Reworking a nanobody against the chaperone SecB, variant by variant

The target is the protein-export chaperone SecB from Caulobacteraceae, a member of a bacterial family that keeps newly made proteins unfolded until they can be exported. The binder is a nanobody of 124 residues. All structures and binding effects below were computed; nothing was measured, so whether any of these designs binds is unknown. Numbering simply runs along each chain and is not an antibody scheme.

Target sequence: MDVRPEVDMGVEMNAKGRPDGLFEVDLKLSVKATNPEGPVFNIELVYGGLFQLANVPQHMVEPTLLVECPRYLFPFARRIVADVTADGGFFPPFMVEPIDFAALYMSQKASGAIGETAGQA
Starting nanobody sequence: QVQLQQSGGGLVQAGGSLRLSCAASGRTSTLLLMGWFRQAPGKEREFVGGIKLLSGRTTYADSVRGRFTISRDDAKATVYLQMNSLKPEDTAVYYCATSYSFRFSSASDDYVIWGQGTQVTVSS

In silico complex, binder last:
Amino acid sequence: MDVRPEVDMGVEMNAKGRPDGLFEVDLKLSVKATNPEGPVFNIELVYGGLFQLANVPQHMVEPTLLVECPRYLFPFARRIVADVTADGGFFPPFMVEPIDFAALYMSQKASGAIGETAGQA
Amino acid sequence: QVQLQQSGGGLVQAGGSLRLSCAASGRTSTLLLMGWFRQAPGKEREFVGGIKLLSGRTTYADSVRGRFTISRDDAKATVYLQMNSLKPEDTAVYYCATSYSFRFSSASDDYVIWGQGTQVTVSS
């Protein structure tokens, strides 16, 4: 009997500015498959892109970089994971499920929001 | 390109306060992180605190937490370090530094543009 592995997946978004006015945005996918006998595969993928933000209000820059940009990157990252697992002989290829980047961003933002009013600056 | 101009600092008695300024010029729209460091004579440069420039979230070294506050004025592209309850061991040259990286770092090597430094002297 073929035992299907248990899969743990991690998602991380990151951004970096550039002197030329562009932003680099990285989508990191971590996919670890295990079965009772041990690890089956472990994939760490960083997929990045260059983005120009035009006419984006200051308060919208962060959500644009960490929600909207990753949405553009995801289809490509998903395809790479599927191709790598297929090439590794895993059937069916692993297809990363759709990711709610807005929910992830809000969760990460909220985890640091519990606190008291800071003193006057 | 991007330059950081520091001001403030000077001599103050223990228990006193000072406010340091760090004004950025050039293409500042893609700078994401600003840090404050200090270096006392004969010692390694150490992290004081930092601020994420998009969100305003701050972090501080344990030695200054509760006494120092970092703030910003986005209209002037300027970051401030408010230093209260100053102690003689706070005597150092203070540097501001900036990075294009989103993530906080206390490592000086992760900062790419540095201000000229400002002397702070706290007398007992």

The site on SecB has three parts: a strand segment from Asn14 to Phe23, which turns at Pro19 and Asp20; a helix face with Gln58, Val61, Glu62, Leu65 and Leu66; and a loop from Gly112 to Thr117. It is a mixed surface, with greasy patches (Val61, Leu66, Phe23) beside positive charges (Lys16, Arg18) and negative ones (Glu62, Glu116).

In the starting model, the nanobody's CDR1 lay on the strand and its turn, CDR2 reached the helix, and CDR3 ran beside the strand, where Tyr100 and Phe102 made backbone hydrogen bonds with the target's Gly17 and Ala15. This design was the first template. Each variant was compared with the template of the moment and replaced it only if it was predicted to be better.

1. The first variant carried p.Arg27Asp, p.Thr30Ile, p.Leu54Ile and p.Ser101Pro. In the template, Arg27 hydrogen-bonded to the backbone of the target's Pro19, and Thr30 did the same at Arg18 while resting against Gly17, Gly21 and Phe23. Leu54 covered Val61 and Glu62, and Ser101 only grazed Ala15 and Lys16. Predicted binding was much weaker, and the template stayed. The model found no placement it could trust, so there are no new contacts to read. One likely contributor is Asp27, which put a negative charge near the target's Asp20, though four changes at once leave the blame open.

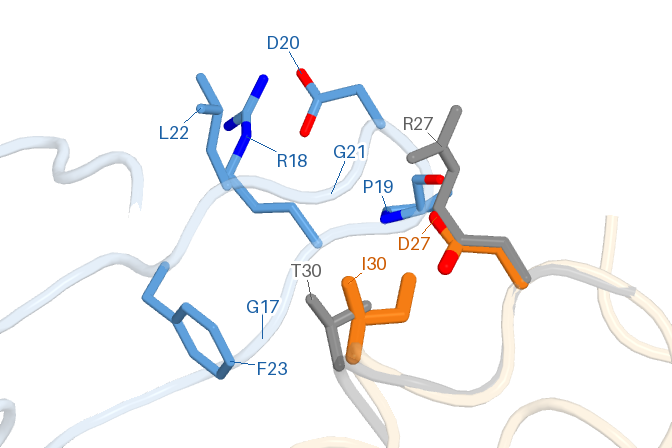
p.Arg27Asp and p.Thr30Ile laid onto the earlier design's pose, with old side chains in gray, new ones in orange and the target's Gly17, Arg18, Pro19, Asp20, Gly21, Leu22 and Phe23 in blue. Each close-up shows one of several predicted models, with close polar atoms joined by dashes; a bond that most other predictions lack is treated as absent in the text.

2. The next variant had a single substitution, p.Thr30Asn, in CDR1. Thr30 sat against the target's Gly17, Gly21 and Phe23 and hydrogen-bonded to the backbone of Arg18. The modelled interface deteriorated badly, with no reliable pose, and the template was kept. Since nothing else changed, the loss belongs to this position. Asn is bulkier and more polar than Thr, and there was probably little room for it.

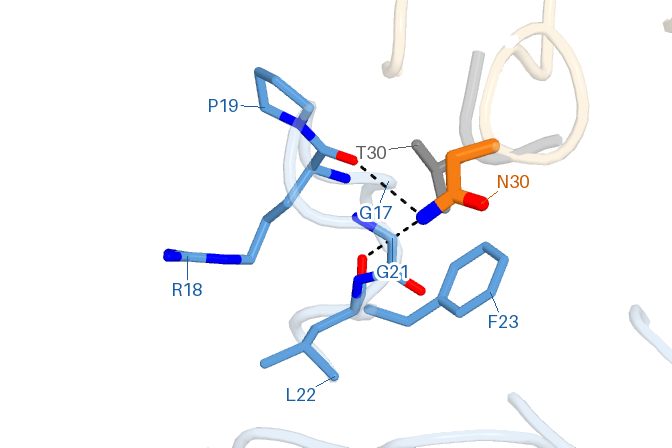
p.Thr30Asn, with the target's Gly17, Arg18, Pro19, Gly21, Leu22 and Phe23.

3. Another single substitution followed, p.Ser101Asn in CDR3, where Ser101 had only light contact with the target's Ala15 and Lys16. The variant was predicted to bind better and became the template, so Asn101 was carried forward. Its listed contacts were the same light touches on Ala15 and Lys16, which do not explain the gain.

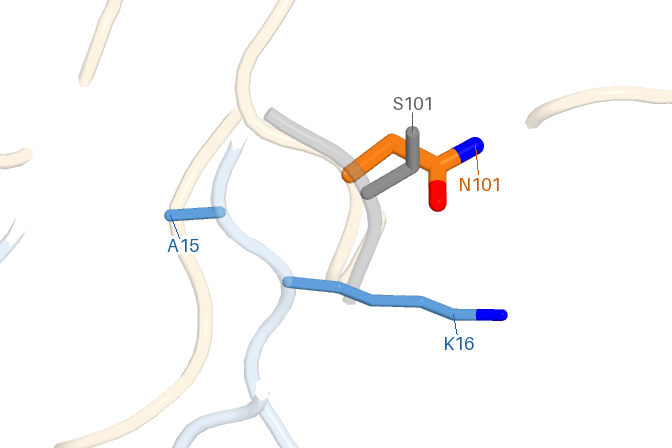
p.Ser101Asn, with the target's Ala15 and Lys16.

4. This variant combined p.Leu54Tyr, p.Arg57Ser, p.Tyr100Phe and p.Phe102Asn. Leu54 lay on the target's Val61 and Glu62, and Arg57 lightly touched Lys109 and Gly112. Tyr100 covered Lys16, Gly17, Arg18 and Pro19, while Phe102 reached Ala15, Glu62, Leu66 and Ile114. Predicted binding was essentially unchanged, so the template stayed. Tyr54 moved onto Gln58 and Val61, Ser57 lost touch with the target, and Phe100 gave up only Lys16. Asn102 kept its backbone bond with Ala15 and gained a hydrogen bond to Glu62, but lost Leu66 and Ile114. New polar contacts may have offset the lost greasy ones.

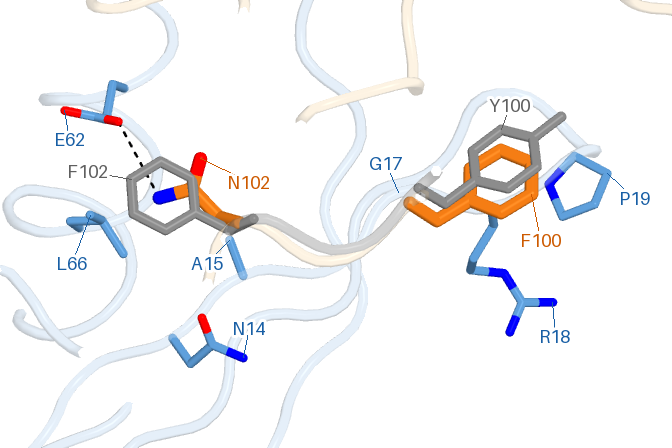
p.Tyr100Phe and p.Phe102Asn, with the target's Asn14, Ala15, Gly17, Arg18, Pro19, Glu62 and Leu66.

5. Here the substitutions were p.Lys52Arg, p.Leu54Tyr, p.Phe102Tyr and p.Arg103Phe. Lys52 had no steady contact, and Leu54 and Phe102 were placed as described above. Arg103 formed a salt bridge with the target's Glu12 and leaned on Asn14. The modelled interface improved, and all four changes entered the template. The pose shifted: Arg52 now lightly touched Glu62 and the loop near Ser111, Tyr54 sat on Gln58 and Val61, and Phe103 lay against Glu12 and Asn14. Tyr102 kept the backbone bond with Ala15 and its contacts with Glu62 and Leu66. Ser55 also gained a hydrogen bond to Glu62. The gain cannot be assigned to any one change, but losing the salt bridge was evidently affordable.

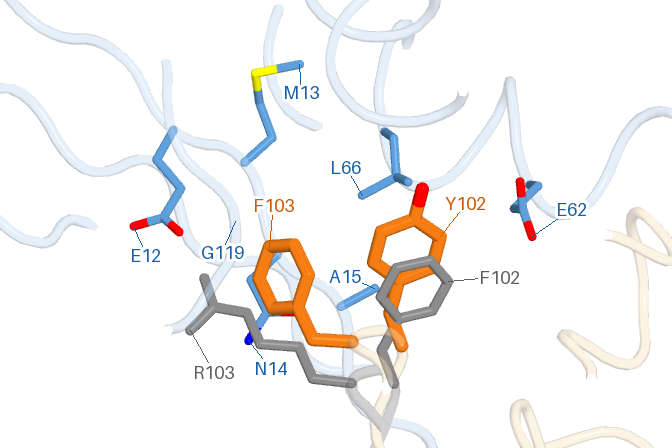
p.Phe102Tyr and p.Arg103Phe, with the target's Glu12, Met13, Asn14, Ala15, Glu62, Leu66 and Gly119.

6. The four substitutions in this variant were p.Ser29Met, p.Tyr100Lys, p.Phe104Trp and p.Ser106Ala. Ser29 brushed the target's Phe23, and Ser106 brushed Gly115. Tyr100 lay over Gly17, Arg18 and Pro19, and Phe104 touched Ile114. The combination was expected to hurt binding severely, and the template was unchanged. No dependable pose emerged. Replacing the ring of Tyr100 with a flexible, charged chain is a plausible cause, but not an isolated one.

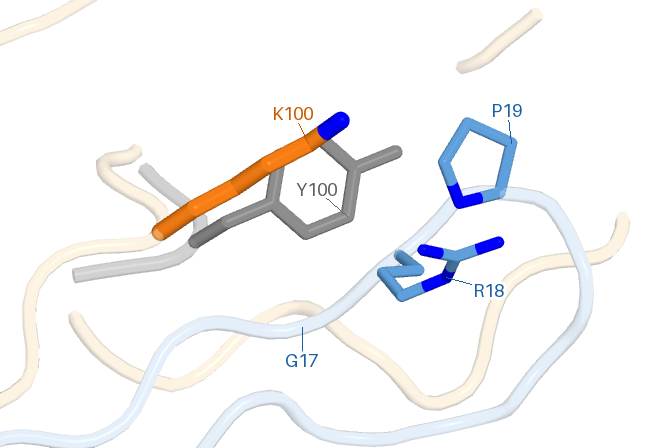
p.Tyr100Lys, with the target's Gly17, Arg18 and Pro19.

7. Next came p.Leu32Ile, p.Asn101Gln, p.Tyr102Asn and p.Phe104Tyr. Leu32 filled a spot by the target's Ala15, Lys16 and Phe23, and Asn101 lightly touched Ala15 and Lys16. Tyr102 bonded to Ala15 through its backbone and covered Glu62 and Leu66, while Phe104 met Ile114. A large predicted loss followed, and the template held. The binder could not be placed with confidence, and this variant alone does not show which change was responsible.

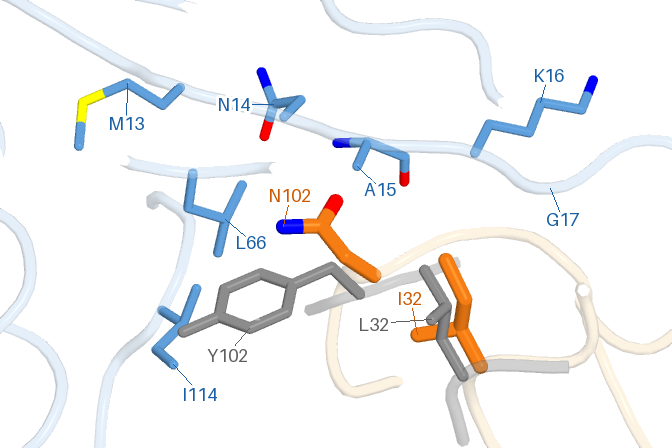
p.Tyr102Asn and p.Leu32Ile, with the target's Met13, Asn14, Ala15, Lys16, Gly17, Leu66 and Ile114.

8. A lone substitution came next, p.Ser29Ala in CDR1, where Ser29 grazed the target's Phe23. Predicted binding stayed about level, and the template was not replaced. Ala29 made the same faint contact with Phe23. The serine hydroxyl had no recorded partner on the target, which probably explains why removing it mattered so little.

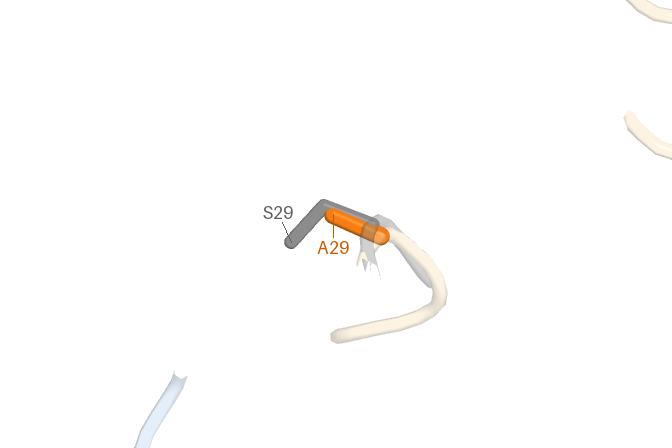
p.Ser29Ala, with no target residue close enough to be drawn.

9. This variant held p.Arg27Thr, p.Arg57Lys, p.Tyr100Val and p.Phe104Met. Arg27 hydrogen-bonded to the backbone of the target's Pro19 and Asp20, and Arg57 did so at Lys109. Tyr100 covered Gly17, Arg18 and Pro19, and Phe104 touched Ile114. The variant was predicted to bind far worse, so the template remained. No credible pose was available to show new contacts. Thr27 is shorter than Arg and uncharged, so it probably could not replace those bonds beside Asp20, but the other three changes may have contributed.

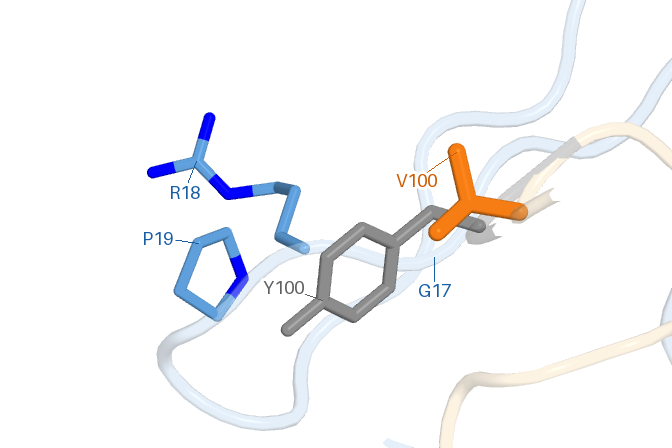
p.Tyr100Val, with the target's Gly17, Arg18 and Pro19.

10. The substitutions this time were p.Tyr54Asn, p.Arg57Gln, p.Tyr100Trp and p.Phe103Leu. Tyr54 rested on the target's Gln58 and Val61, and Arg57 bonded to the backbone of Lys109. Tyr100 spanned Gly17 to Pro19, and Phe103 lay on Glu12 and Asn14. Predicted binding was much weaker, and the template was retained. The model again gave no usable pose. Asn54 would offer Val61 a smaller, more polar surface, which may be part of the loss.

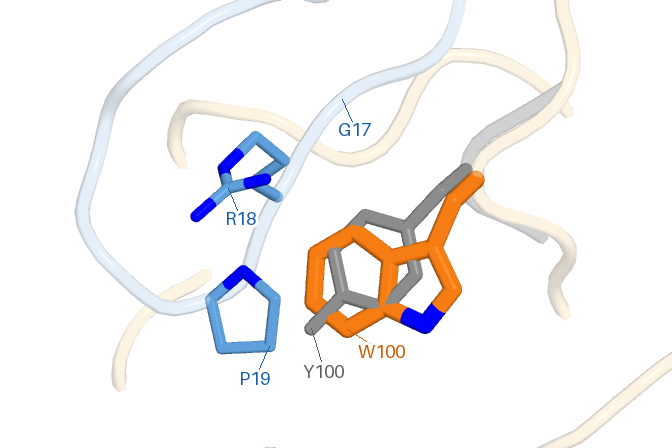
p.Tyr100Trp, with the target's Gly17, Arg18 and Pro19.

11. Two neighbouring rings in CDR3 were changed together, p.Phe103Tyr and p.Phe104Tyr. Phe103 touched the target's Glu12 and Asn14, and Phe104 touched Ile114. The modelled interface deteriorated sharply, and the template stood. This time a pose could be read, and it had shifted. Tyr103 met Asn14, Ile114 and Gly115, while Tyr104 lay on Glu116 and made a backbone hydrogen bond with Gly115. Asn101 also gained a hydrogen bond to Asn14. These contacts look no poorer than before, so they do not explain the drop.

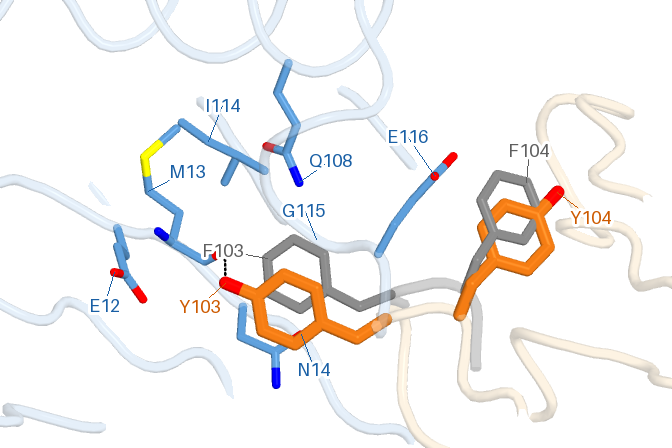
p.Phe103Tyr and p.Phe104Tyr, with the target's Glu12, Met13, Asn14, Gln108, Ile114, Gly115 and Glu116.

12. Four substitutions were combined here: p.Thr30Arg, p.Arg52Met, p.Tyr100Asp and p.Ser105Arg. Thr30 nestled by the target's Gly17, Gly21 and Phe23 and bonded to the backbone of Arg18. Arg52 made light contacts around Glu62 and Lys109, Tyr100 covered Gly17 to Pro19, and Ser105 had no steady contact. The set was expected to hurt binding greatly, and the template was kept. No trustworthy pose resulted. Arg30 would bring a long, positive chain close to the target's Arg18, a likely clash of size and charge.

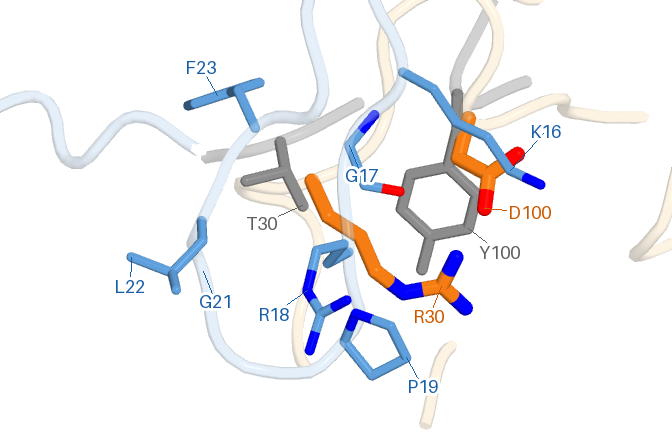
p.Thr30Arg and p.Tyr100Asp, with the target's Lys16, Gly17, Arg18, Pro19, Gly21, Leu22 and Phe23.

13. The next variant paired p.Tyr54Trp with p.Tyr102Phe. Tyr54 sat on the target's Gln58 and Val61, while Tyr102 held Ala15 by a backbone bond and covered Glu62 and Leu66. There was a clear predicted loss, and the template did not change. Trp54 touched the same two residues, and Phe102 kept all its contacts and added Ile114. The contacts therefore do not account for the result.

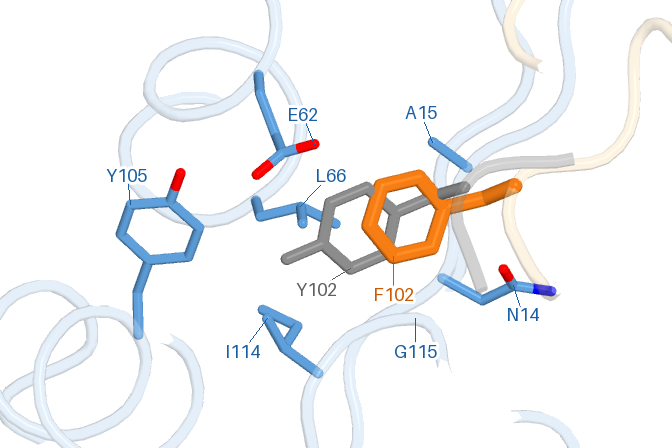
p.Tyr102Phe, with the target's Asn14, Ala15, Glu62, Leu66, Tyr105, Ile114 and Gly115.

14. One substitution, p.Leu32Ile, was tried on its own. Leu32 rested against the target's Ala15, Lys16 and Phe23. Predicted binding was far weaker, with no firm pose, and the template stayed. Leu and Ile match in size and polarity, so the difference in where the chain branches probably matters here. It may also have contributed to the earlier loss of the four-change variant that included it.

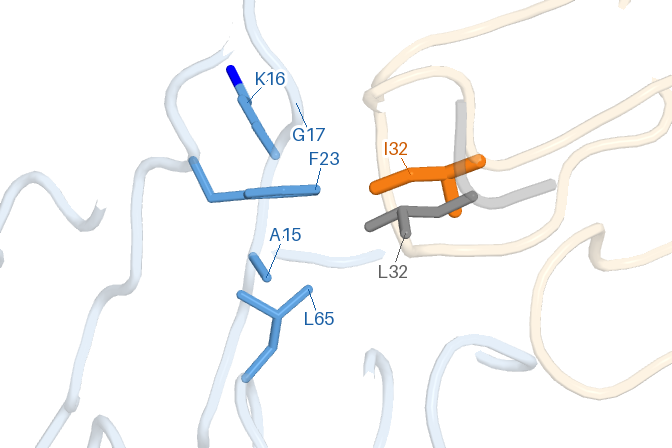
p.Leu32Ile, with the target's Ala15, Lys16, Gly17, Phe23 and Leu65.

15. This variant brought together p.Arg52Tyr, p.Tyr54Val, p.Tyr102Ser and p.Phe103Gly. Arg52 lightly touched the target's Glu62 and nearby loop residues, and Tyr54 covered Gln58 and Val61. Tyr102 lay on Ala15, Glu62 and Leu66, and Phe103 on Glu12 and Asn14. The variant was predicted to bind much worse, leaving the template as it was. No pose was secure enough to interpret. Three aromatic side chains had been cut down at once, which probably removed too much contact surface.

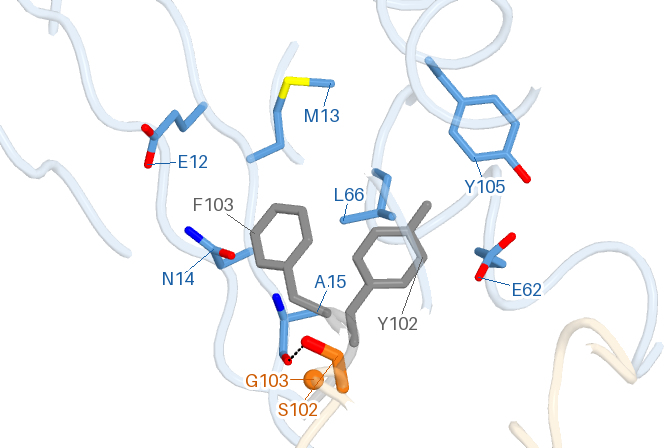
p.Tyr102Ser and p.Phe103Gly, with the target's Glu12, Met13, Asn14, Ala15, Glu62, Leu66 and Tyr105.

16. The changes here were p.Ser29Val, p.Ser55Tyr, p.Thr59His and p.Phe104Asn. Ser29 barely met the target's Phe23, and Ser55 hydrogen-bonded to Glu62. Thr59 bonded to the backbone of Gly112 and touched Ile114, which Phe104 also contacted. A severe predicted loss resulted, and the template survived. The model offered no believable pose. Tyr55 is much larger than the serine it replaced and may not have fitted beside the helix, though its companions could be equally at fault.

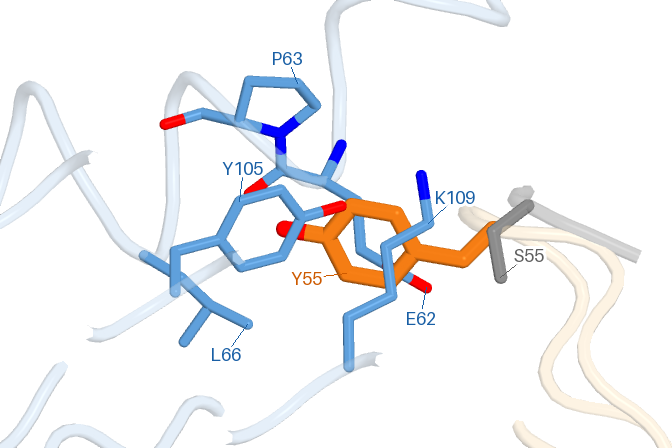
p.Ser55Tyr laid onto the earlier design's pose, with the target's Glu62, Pro63, Leu66, Tyr105 and Lys109.

17. Two substitutions were made together, p.Tyr54Leu and p.Phe103Thr, the first restoring the original residue. Tyr54 lay on the target's Gln58 and Val61, and Phe103 on Glu12 and Asn14. The variant was predicted to bind better, and both changes joined the template. The pose shifted again. Leu54 covered Val61 and Glu62, and Thr103 hydrogen-bonded to Asn14. Arg52 formed a salt bridge with Glu116, Arg57 bonded to the backbone of Gly112, and Tyr100 regained Lys16, while Ser55 lost its bond to Glu62. The new salt bridge between opposite charges probably helped, but the two substitutions cannot be separated.

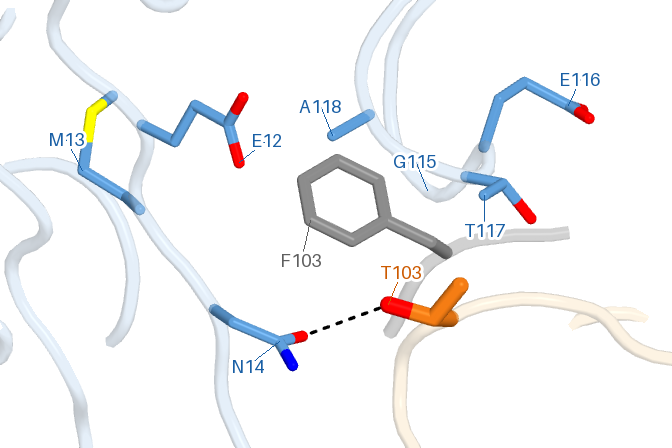
p.Phe103Thr, with the target's Glu12, Met13, Asn14, Gly115, Glu116, Thr117 and Ala118.

18. The last variant carried p.Arg52Glu, p.Tyr100Ser, p.Thr103Val and p.Phe104Gly. Arg52 was paired with the target's Glu116, and Tyr100 covered Lys16 to Pro19. Thr103 hydrogen-bonded to Asn14, and Phe104 made a backbone bond with Gly115. Predicted binding was much weaker, and the template was not replaced. No solid pose came out. Glu52 would set a negative charge near Glu116 in place of an attraction, a likely part of the loss.

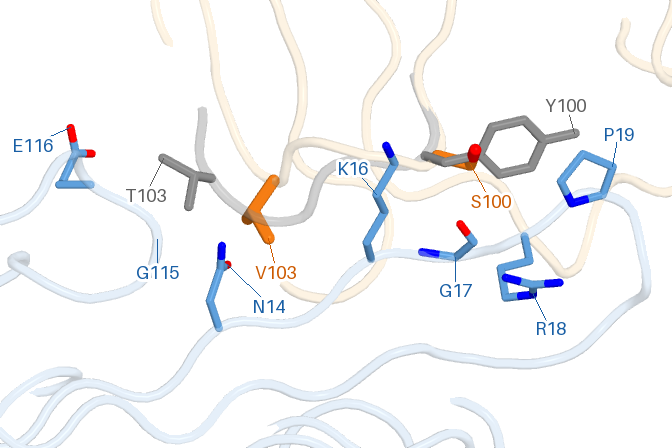
p.Tyr100Ser and p.Thr103Val laid onto the earlier design's pose, with the target's Asn14, Lys16, Gly17, Arg18, Pro19, Gly115 and Glu116.

The best design overall was therefore the variant from paragraph 17. It differs from the start by p.Lys52Arg, p.Ser101Asn, p.Phe102Tyr and p.Arg103Thr, and it is predicted to bind much better than the starting nanobody, with a confidently modelled interface.

Final nanobody sequence: QVQLQQSGGGLVQAGGSLRLSCAASGRTSTLLLMGWFRQAPGKEREFVGGIRLLSGRTTYADSVRGRFTISRDDAKATVYLQMNSLKPEDTAVYYCATSYNYTFSSASDDYVIWGQGTQVTVSS

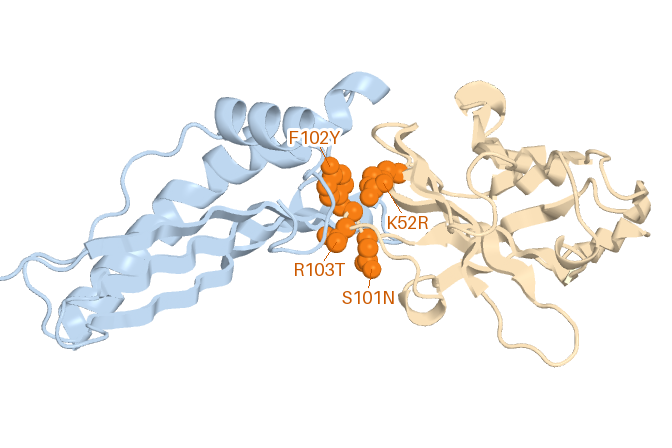
The whole final complex, with the target in pale blue, the binder in pale orange and the side chains that differ from the start as orange spheres.

What does this target want from a binder? Along the strand, the predictions favor a compact Thr30 and a Leu32. Asn30 and Ile32 each caused a large predicted loss on their own, which makes these the clearest lessons. Arg27 suits the turn at the target's Pro19 and Asp20, although Asp and Thr were tried there only in company.

In CDR3, an aromatic residue at 100 looks right over Gly17 to Pro19. Phe was tolerated there, while Trp and all the non-aromatic choices appeared only in losing groups. Asn101 helped on its own, for reasons the contacts do not show. Tyr102 serves well between Ala15 and the helix, though Asn was once tolerated there. Position 103 accepted Phe and then Thr in improving variants, so a small polar residue facing Asn14 is reasonable but not proven best. Phe104 is best left alone, since every replacement came in a losing group.

In CDR2, the predictions favor a positive charge at 52, facing Glu116, and Leu at 54 against Val61, where Tyr was also workable. Positions 29 and 57 seem more forgiving, as Ala29 and a variant containing Ser57 both held level.

The main things to avoid are extra bulk at 30, a negative charge at 27 or 52, and loss of the ring at 100. The last two rest on grouped changes, so they are worth testing one at a time.